The starting design is a nanobody that lays its CDR2, CDR3 and part of its framework against an anti-sigma factor antagonist from Chloroflexota.

Target: MELQTKQLNPQAVLIRINGRFDAAVVEQVKRVWIEDETIHFVVADLSETTFIDSIGLATLVSGLKSTRQRGGELILLKPTEPVKVILELTRMNMVFKMAATLDEVEALTKAS

Starting nanobody: QVQLQESGGGLVQPGGSLRLSCAASGSISSIDVVGWYRQAPGKQREPVAISRSGYSPIYAEPVKGRFTISRDNAQNKVYLQMNSLKPEDTAVYYCWLFRAGSTTTSWGQGTQVTVSS

Modelled complex:
Amino acid sequence: MELQTKQLNPQAVLIRINGRFDAAVVEQVKRVWIEDETIHFVVADLSETTFIDSIGLATLVSGLKSTRQRGGELILLKPTEPVKVILELTRMNMVFKMAATLDEVEALTKAS
Amino acid sequence: QVQLQESGGGLVQPGGSLRLSCAASGSISSIDVVGWYRQAPGKQREPVAISRSGYSPIYAEPVKGRFTISRDNAQNKVYLQMNSLKPEDTAVYYCWLFRAGSTTTSWGQGTQVTVSS
Repeated sequence: MELQTKQLNPQAVLIRINGRFDAAVVEQVKRVWIEDETIHFVVADLSETTFIDSIGLATLVSGLKSTRQRGGELILLKPTEPVKVILELTRMNMVFKMAATLDEVEALTKAS
Repeated sequence: QVQLQESGGGLVQPGGSLRLSCAASGSISSIDVVGWYRQAPGKQREPVAISRSGYSPIYAEPVKGRFTISRDNAQNKVYLQMNSLKPEDTAVYYCWLFRAGSTTTSWGQGTQVTVSS
């Protein structure tokens, strides 16, 4: 299992995807927001993600839609160079909010 | 530390073809991701194609169906086959490599492609 989760606060979860973000991990990633409607913020930690395919990208878009419908956001944390290239090639680099540090995401996901 | 050298650029008429080659100074068999960027005069460098073994390549929309990325690990080379070239494809083309577990990427020096009648 190459996926790790961490509760940041009652409404925010960080998901770390180690290695390839593809069909092998997609269902487990989706469960984070599908099975818990209290989750309004998802932080996708891509700092150890070496590649993402079209299925992985579609999963992130689905999560973005779900979190925004709940008044939150899906945030990409520290994408690796290959993932940044893929986001740019697919024009997804303009769609997602990105963060460079964990402190930044914790501030963005703070419940008021 | 891998050194990269692109070749195969040149002047070509619209509708023509070129095959770019990127030679690596060391083994690329452990290299996870390969790709090509281009930079046109007065524009930012933009990605063209990215490939990882076991996955379909991803291409920038303007080049889909015309460009094909490939690699030959035995020869330590990466290729970009460019067909149906257009004046908009005029740029310096760079190859790059990303090794998993590294904080750095390797870049080539570039090869000029000019598409003009």

Numbering is sequential along each chain, not an antibody scheme. The binder's Val33, Tyr37, Pro47, Ile50, Ile58, Trp96 and Phe98 cover a helical, hydrophobic patch formed by the target's Pro82, Val85, Ile86 and Leu89. Beside it, the binder's Arg52 and Tyr55 reach target loops carrying Arg20, Asp22, Phe51 and Asp53. All structures and effects here are computed, from predicted complexes scored at the interface, rather than measured.

The first variant is I50Y+Y55W, both in CDR2. Ile50 sits on the target's Pro82, Val85, Ile86 and Leu89, while Tyr55 hydrogen-bonds to its Arg20 and Asp22. The variant ranks worse than the start and has no reliable docked structure. Crowding of the patch or loss of the tyrosine hydroxyl could be responsible.

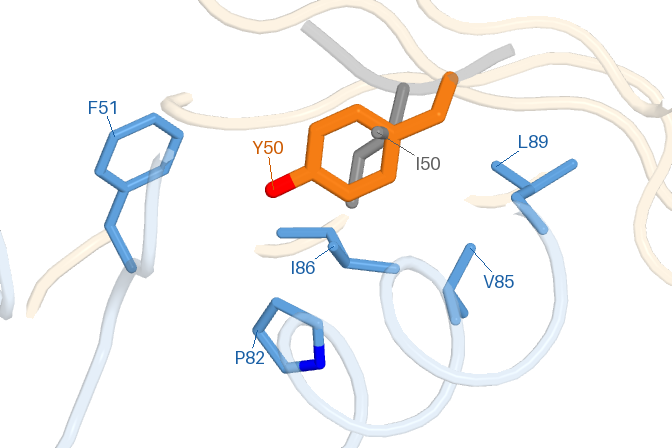
I50Y among the target's Phe51, Pro82, Val85, Ile86 and Leu89, with the old side chain gray, the new one orange and target residues blue. Dashes in these pictures mark polar contacts in a single prediction; the discussion ignores those that don't recur across predictions.

V33L lengthens a CDR1 residue that rests on the target's Pro82. It is predicted to diminish binding, and the complex becomes uncertain. There may be little room beyond a valine here.

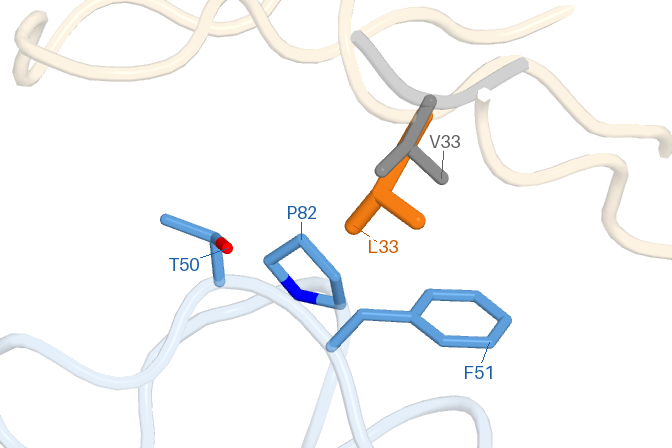
V33L, overlaid on the earlier pose, near the target's Thr50, Phe51 and Pro82.

D32H+I50F replaces an aspartate that grazes the target's Thr50 and puts a ring in place of Ile50 on the helical patch. The pair is inferior by the score, with no dependable placement. The ring may fit poorly, though the histidine could also contribute.

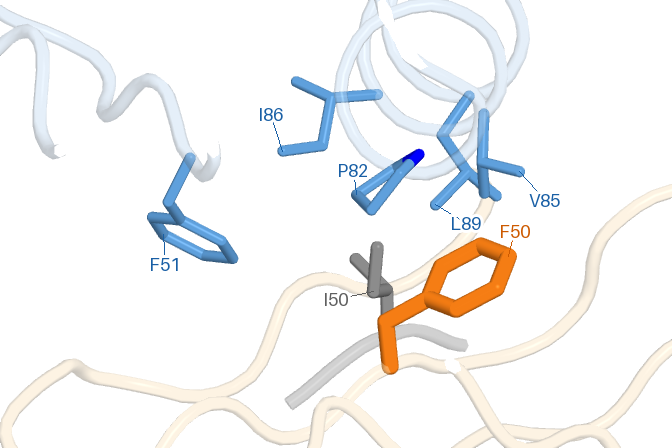
I50F, overlaid on the earlier pose, with the target's Phe51, Pro82, Val85, Ile86 and Leu89.

I50T makes that same patch-covering residue smaller and polar. It is expected to reduce affinity, and no convincing pose emerges. Threonine probably covers too little and brings a hydroxyl into greasy surroundings.

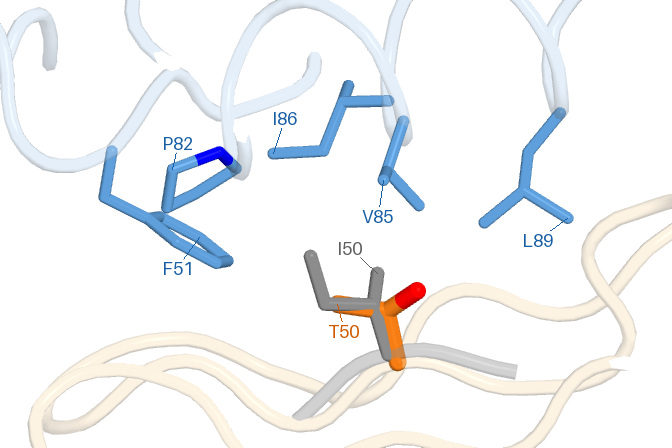
I50T, overlaid on the earlier pose, facing the target's Phe51, Pro82, Val85, Ile86 and Leu89.

I31W+Y59F changes two peripheral residues: Ile31 has no consistent partner, and Tyr59 only brushes the target's Leu89. The variant ranks far better and becomes the best design so far, so both edits are carried forward. Trp31 also lacks a steady partner, Phe59 stays marginal, and the binder's Pro47 loses the target's Val85. These contacts do not explain the gain, and neither edit can be credited alone.

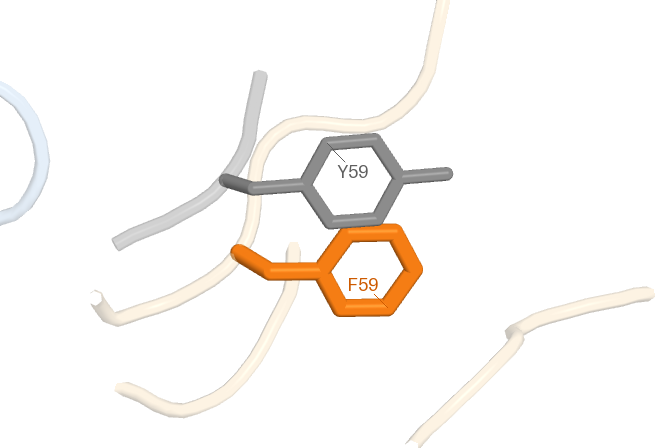
Y59F, with no target residue near enough to be drawn.

Y55R+A100G replaces the tyrosine that lies on the target's Arg20, Phe51 and Asp53 and bonds to Asp22, along with a CDR3 alanine touching the target's Thr50. The score is essentially unchanged, and neither edit is kept. Arg55 forms a salt bridge with Asp53 but loses Asp22 and brings its positive charge near Arg20, while Gly100 hardly reaches Thr50. The binder's Arg52 shifts from Arg20 toward the target's Ile52 backbone and Ile86. Gains and losses seem to cancel.

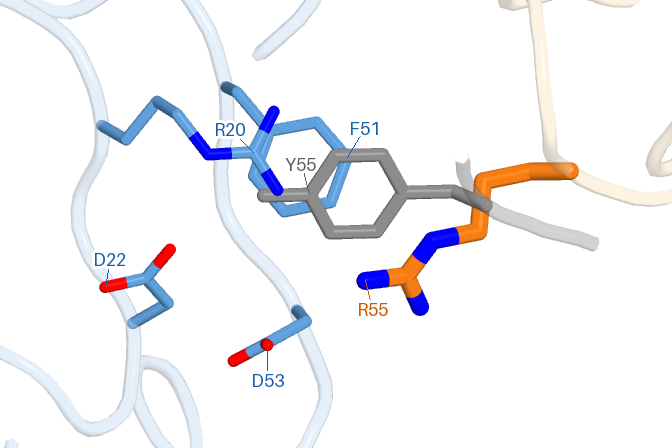
Y55R with the target's Arg20, Asp22, Phe51 and Asp53.

I50V+Y55W trims the isoleucine on the helical patch and enlarges the tyrosine bonded to the target's Asp22. It is inferior by the score to the best design so far. Val50 keeps Val85 and Leu89 but loses Pro82 and Ile86, and Trp55 keeps Arg20 and Phe51 but loses Asp22 and Asp53. Either loss could account for the drop.

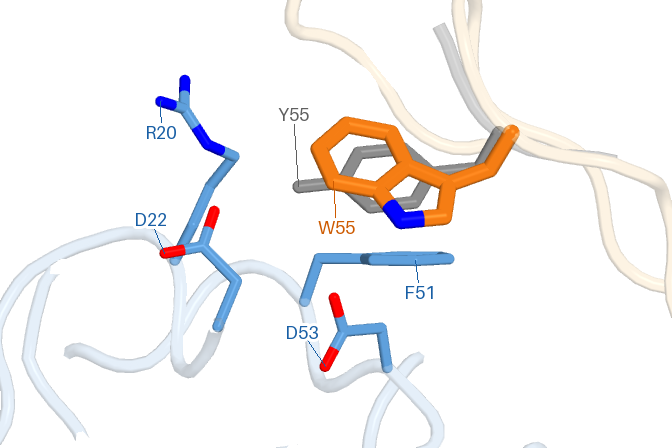
Y55W beside the target's Arg20, Asp22, Phe51 and Asp53.

I58F enlarges a CDR2 residue lying against the target's Ile86 and Leu89. It is predicted to diminish binding sharply. The complex is too uncertain to read contacts from, so all one can infer is that this version of the binder accommodates the ring poorly.

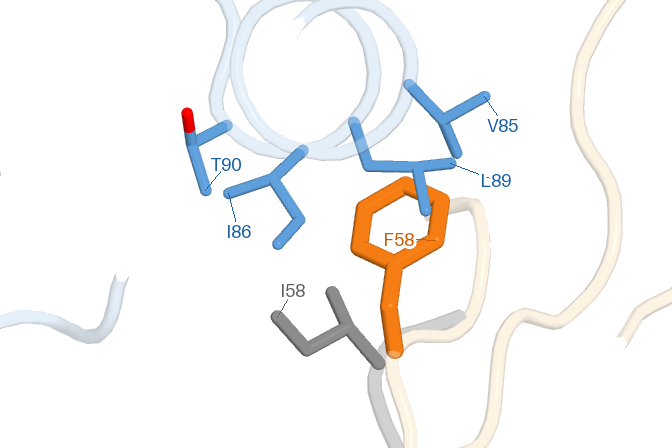
I58F, overlaid on the earlier pose, near the target's Val85, Ile86, Leu89 and Thr90.

R52L+F98I alters an arginine that lies on the target's Phe51 and close to the like-charged Arg20, and a phenylalanine spanning the target's Thr50, Thr80 and Pro82. The variant ranks far worse and finds no trustworthy pose. Leucine cannot hydrogen-bond to Arg20 through its side chain, and isoleucine lacks the ring's reach. Either might outweigh the relief of charge repulsion.

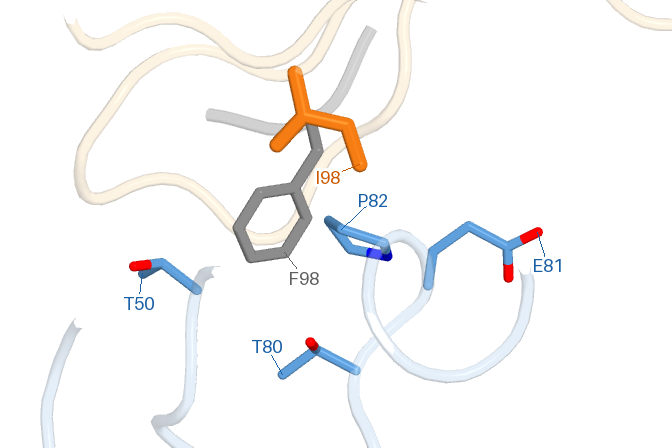
F98I with the target's Thr50, Thr80, Glu81 and Pro82.

V33I adds a methyl group to the valine, which now touches the target's Phe51 as well as Pro82. It is expected to reduce affinity greatly. Ile33 has the same partners, so the contacts give no explanation, but together with the leucine result this suggests a tight space.

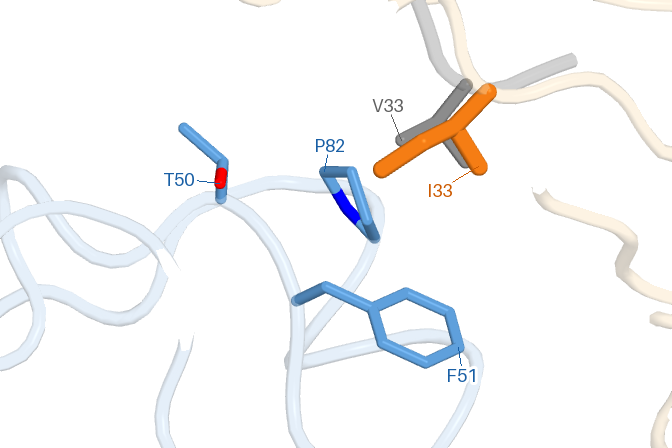
V33I against the target's Thr50, Phe51 and Pro82.

T103K lengthens a CDR3 residue that only skims the target's Glu48. It is predicted to boost binding and joins the best design so far. Lys103 lies against Glu48 and forms a salt bridge with it. Since this is the only edit, the added reach and complementary charge are the likely cause.

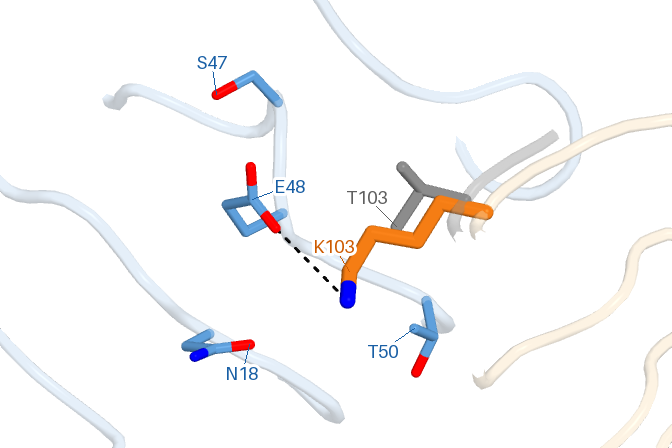
T103K near the target's Asn18, Ser47, Glu48 and Thr50.

S56A+I58F changes a serine with no regular partner and again replaces the isoleucine on the target's Ile86 and Leu89. It ranks about level with the best design so far and is not kept. This time the ring settles in, adding the target's Phe51, Asp53, Leu57 and Thr90. Elsewhere the binder's Tyr37 loses a hydrogen bond to Glu81, Phe98 leaves Thr80, and Lys103 sits less closely on Glu48, which may offset the wider coverage. The contrast with I58F alone could reflect Ala56 or the newly present Lys103.

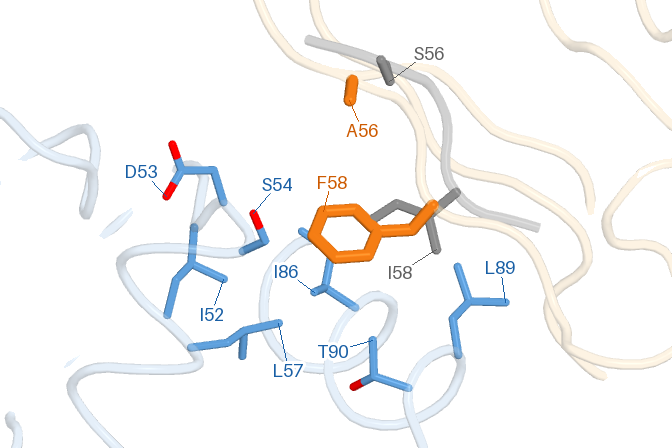
I58F and S56A, with the target's Ile52, Asp53, Ser54, Leu57, Ile86, Leu89 and Thr90.

I50R+F59G puts a charge in place of the isoleucine on the helical patch and removes the ring at the edge of the target's Leu89. It is far inferior by the score, with no credible docking. Burying arginine among hydrophobic residues is probably costly, and glycine may also loosen the strand.

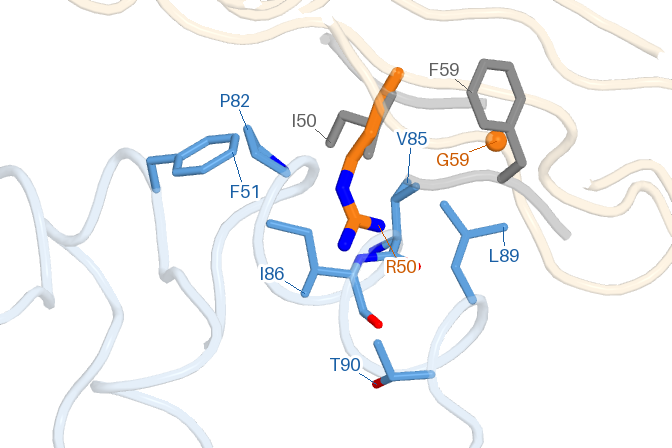
I50R and F59G, overlaid on the earlier pose, with the target's Phe51, Pro82, Val85, Ile86, Leu89 and Thr90.

F98S+K103T removes the ring on the target's Thr50, Thr80 and Pro82 and reverts the lysine paired with Glu48. A large loss of affinity is expected. Ser98 retains only Pro82, Thr103 touches Thr80 instead of Glu48, and the binder's Trp96 loses Glu81. Giving up both the salt bridge and the aromatic cover probably weakens the grip of CDR3.

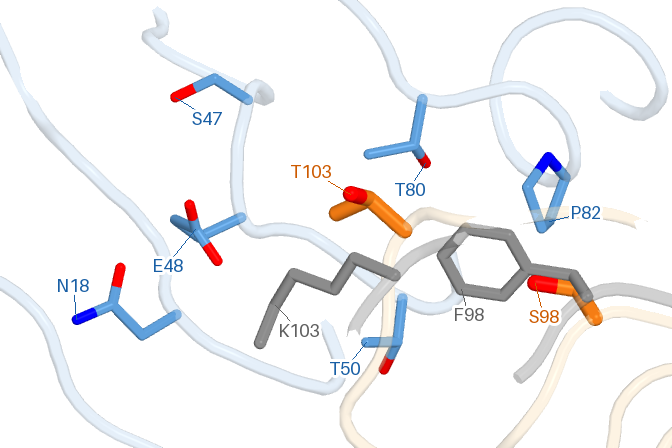
K103T and F98S with the target's Asn18, Ser47, Glu48, Thr50, Thr80 and Pro82.

I58M+T105W replaces the isoleucine on the target's Ile86 and Leu89 and a CDR3 threonine on its Glu81. The variant ranks much worse. Met58 trades Leu89 for Asp53, and Trp105 adds Val85, but the binder's Trp96 comes off Glu81 and Pro82, and Tyr37 loses its bond to Glu81. The new tryptophan may displace its neighbours, though the methionine could share the blame.

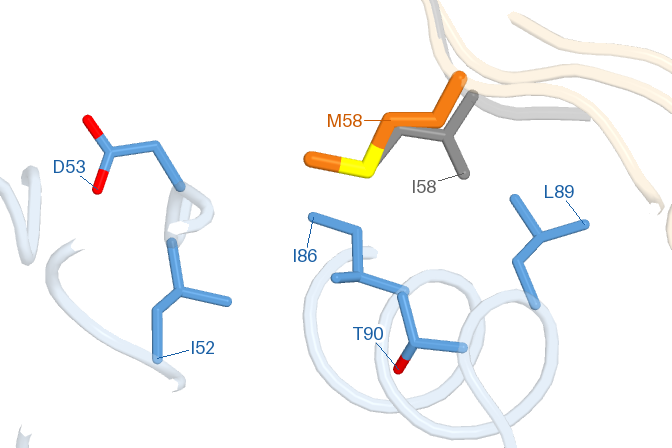
I58M near the target's Ile52, Asp53, Ile86, Leu89 and Thr90.

V33H puts a polar ring in place of the valine on the target's Phe51 and Pro82. It is predicted to diminish binding severely. His33 keeps both partners and hydrogen-bonds to the backbone of the target's Thr50, but the binder's Tyr55 loses its bond to Asp22. As with leucine and isoleucine, extra bulk seems to disturb the fit.

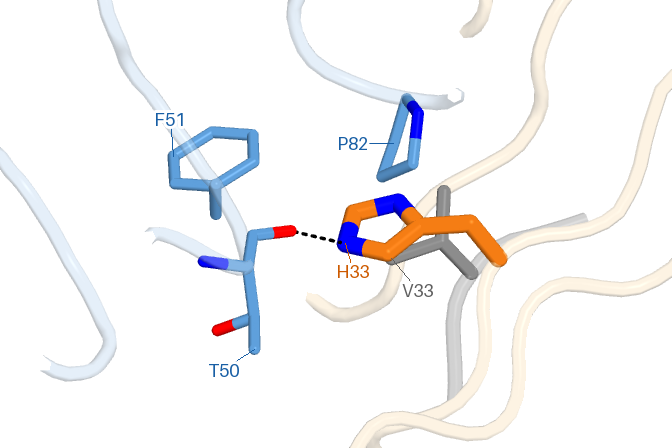
V33H with the target's Thr50, Phe51 and Pro82.

R52Q+I58F neutralizes the arginine beside the target's Arg20 and Phe51, and puts the ring back over its Ile86 and Leu89. The pair is superior by the score, and both edits are kept. Gln52 hydrogen-bonds to Arg20, as does the backbone of the binder's Ser30, and Trp31 now lies against that arginine. Phe58 makes the same broad contacts as in S56A+I58F, with the same losses elsewhere. That comparison suggests that replacing repulsion with a hydrogen bond tips the balance, although R52Q is never tested alone.

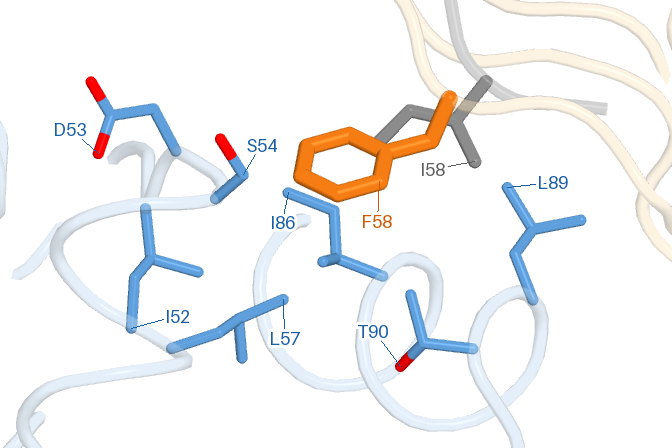
I58F with the target's Ile52, Asp53, Ser54, Leu57, Ile86, Leu89 and Thr90.

This is the best design overall. It carries I31W+R52Q+I58F+Y59F+T103K, ranks far better than the start, and has a confidently predicted interface.

Final nanobody: QVQLQESGGGLVQPGGSLRLSCAASGSISSWDVVGWYRQAPGKQREPVAISQSGYSPFFAEPVKGRFTISRDNAQNKVYLQMNSLKPEDTAVYYCWLFRAGSKTTSWGQGTQVTVSS

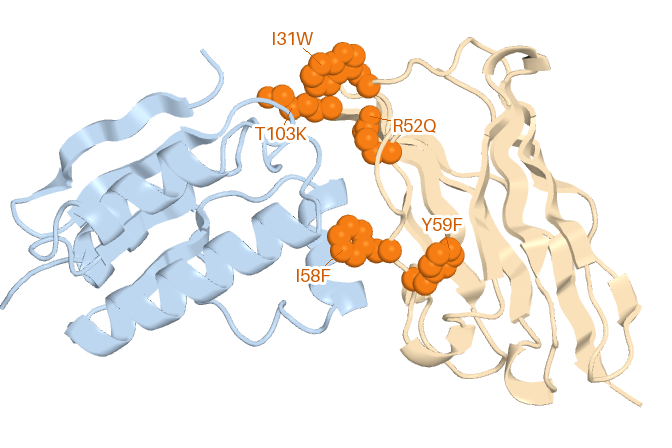
The final complex, with the target pale blue, the binder pale orange and side chains that differ from the start as orange spheres.

The predictions favor a binder that covers the target's Pro82, Val85, Ile86 and Leu89 with closely fitted hydrophobic side chains: valine at binder position 33, isoleucine at 50 and phenylalanine at 98, supported by Tyr37, Pro47 and Trp96. Phenylalanine at 58 extends that cover toward the target's Phe51 and Leu57, but it depends on context and comes out ahead only alongside Gln52. Trp31 and Phe59 are favored as a pair, for reasons the contacts leave unclear.

Around this core, the predictions favor polar partners: a neutral hydrogen-bonding residue at 52 for the target's Arg20, tyrosine at 55 for Asp22, and lysine at 103 for Glu48. They argue against enlarging Val33, putting smaller, aromatic or charged residues at 50, or removing the ring at 98, though much of the evidence at 50 and all of it at 98 comes from paired edits.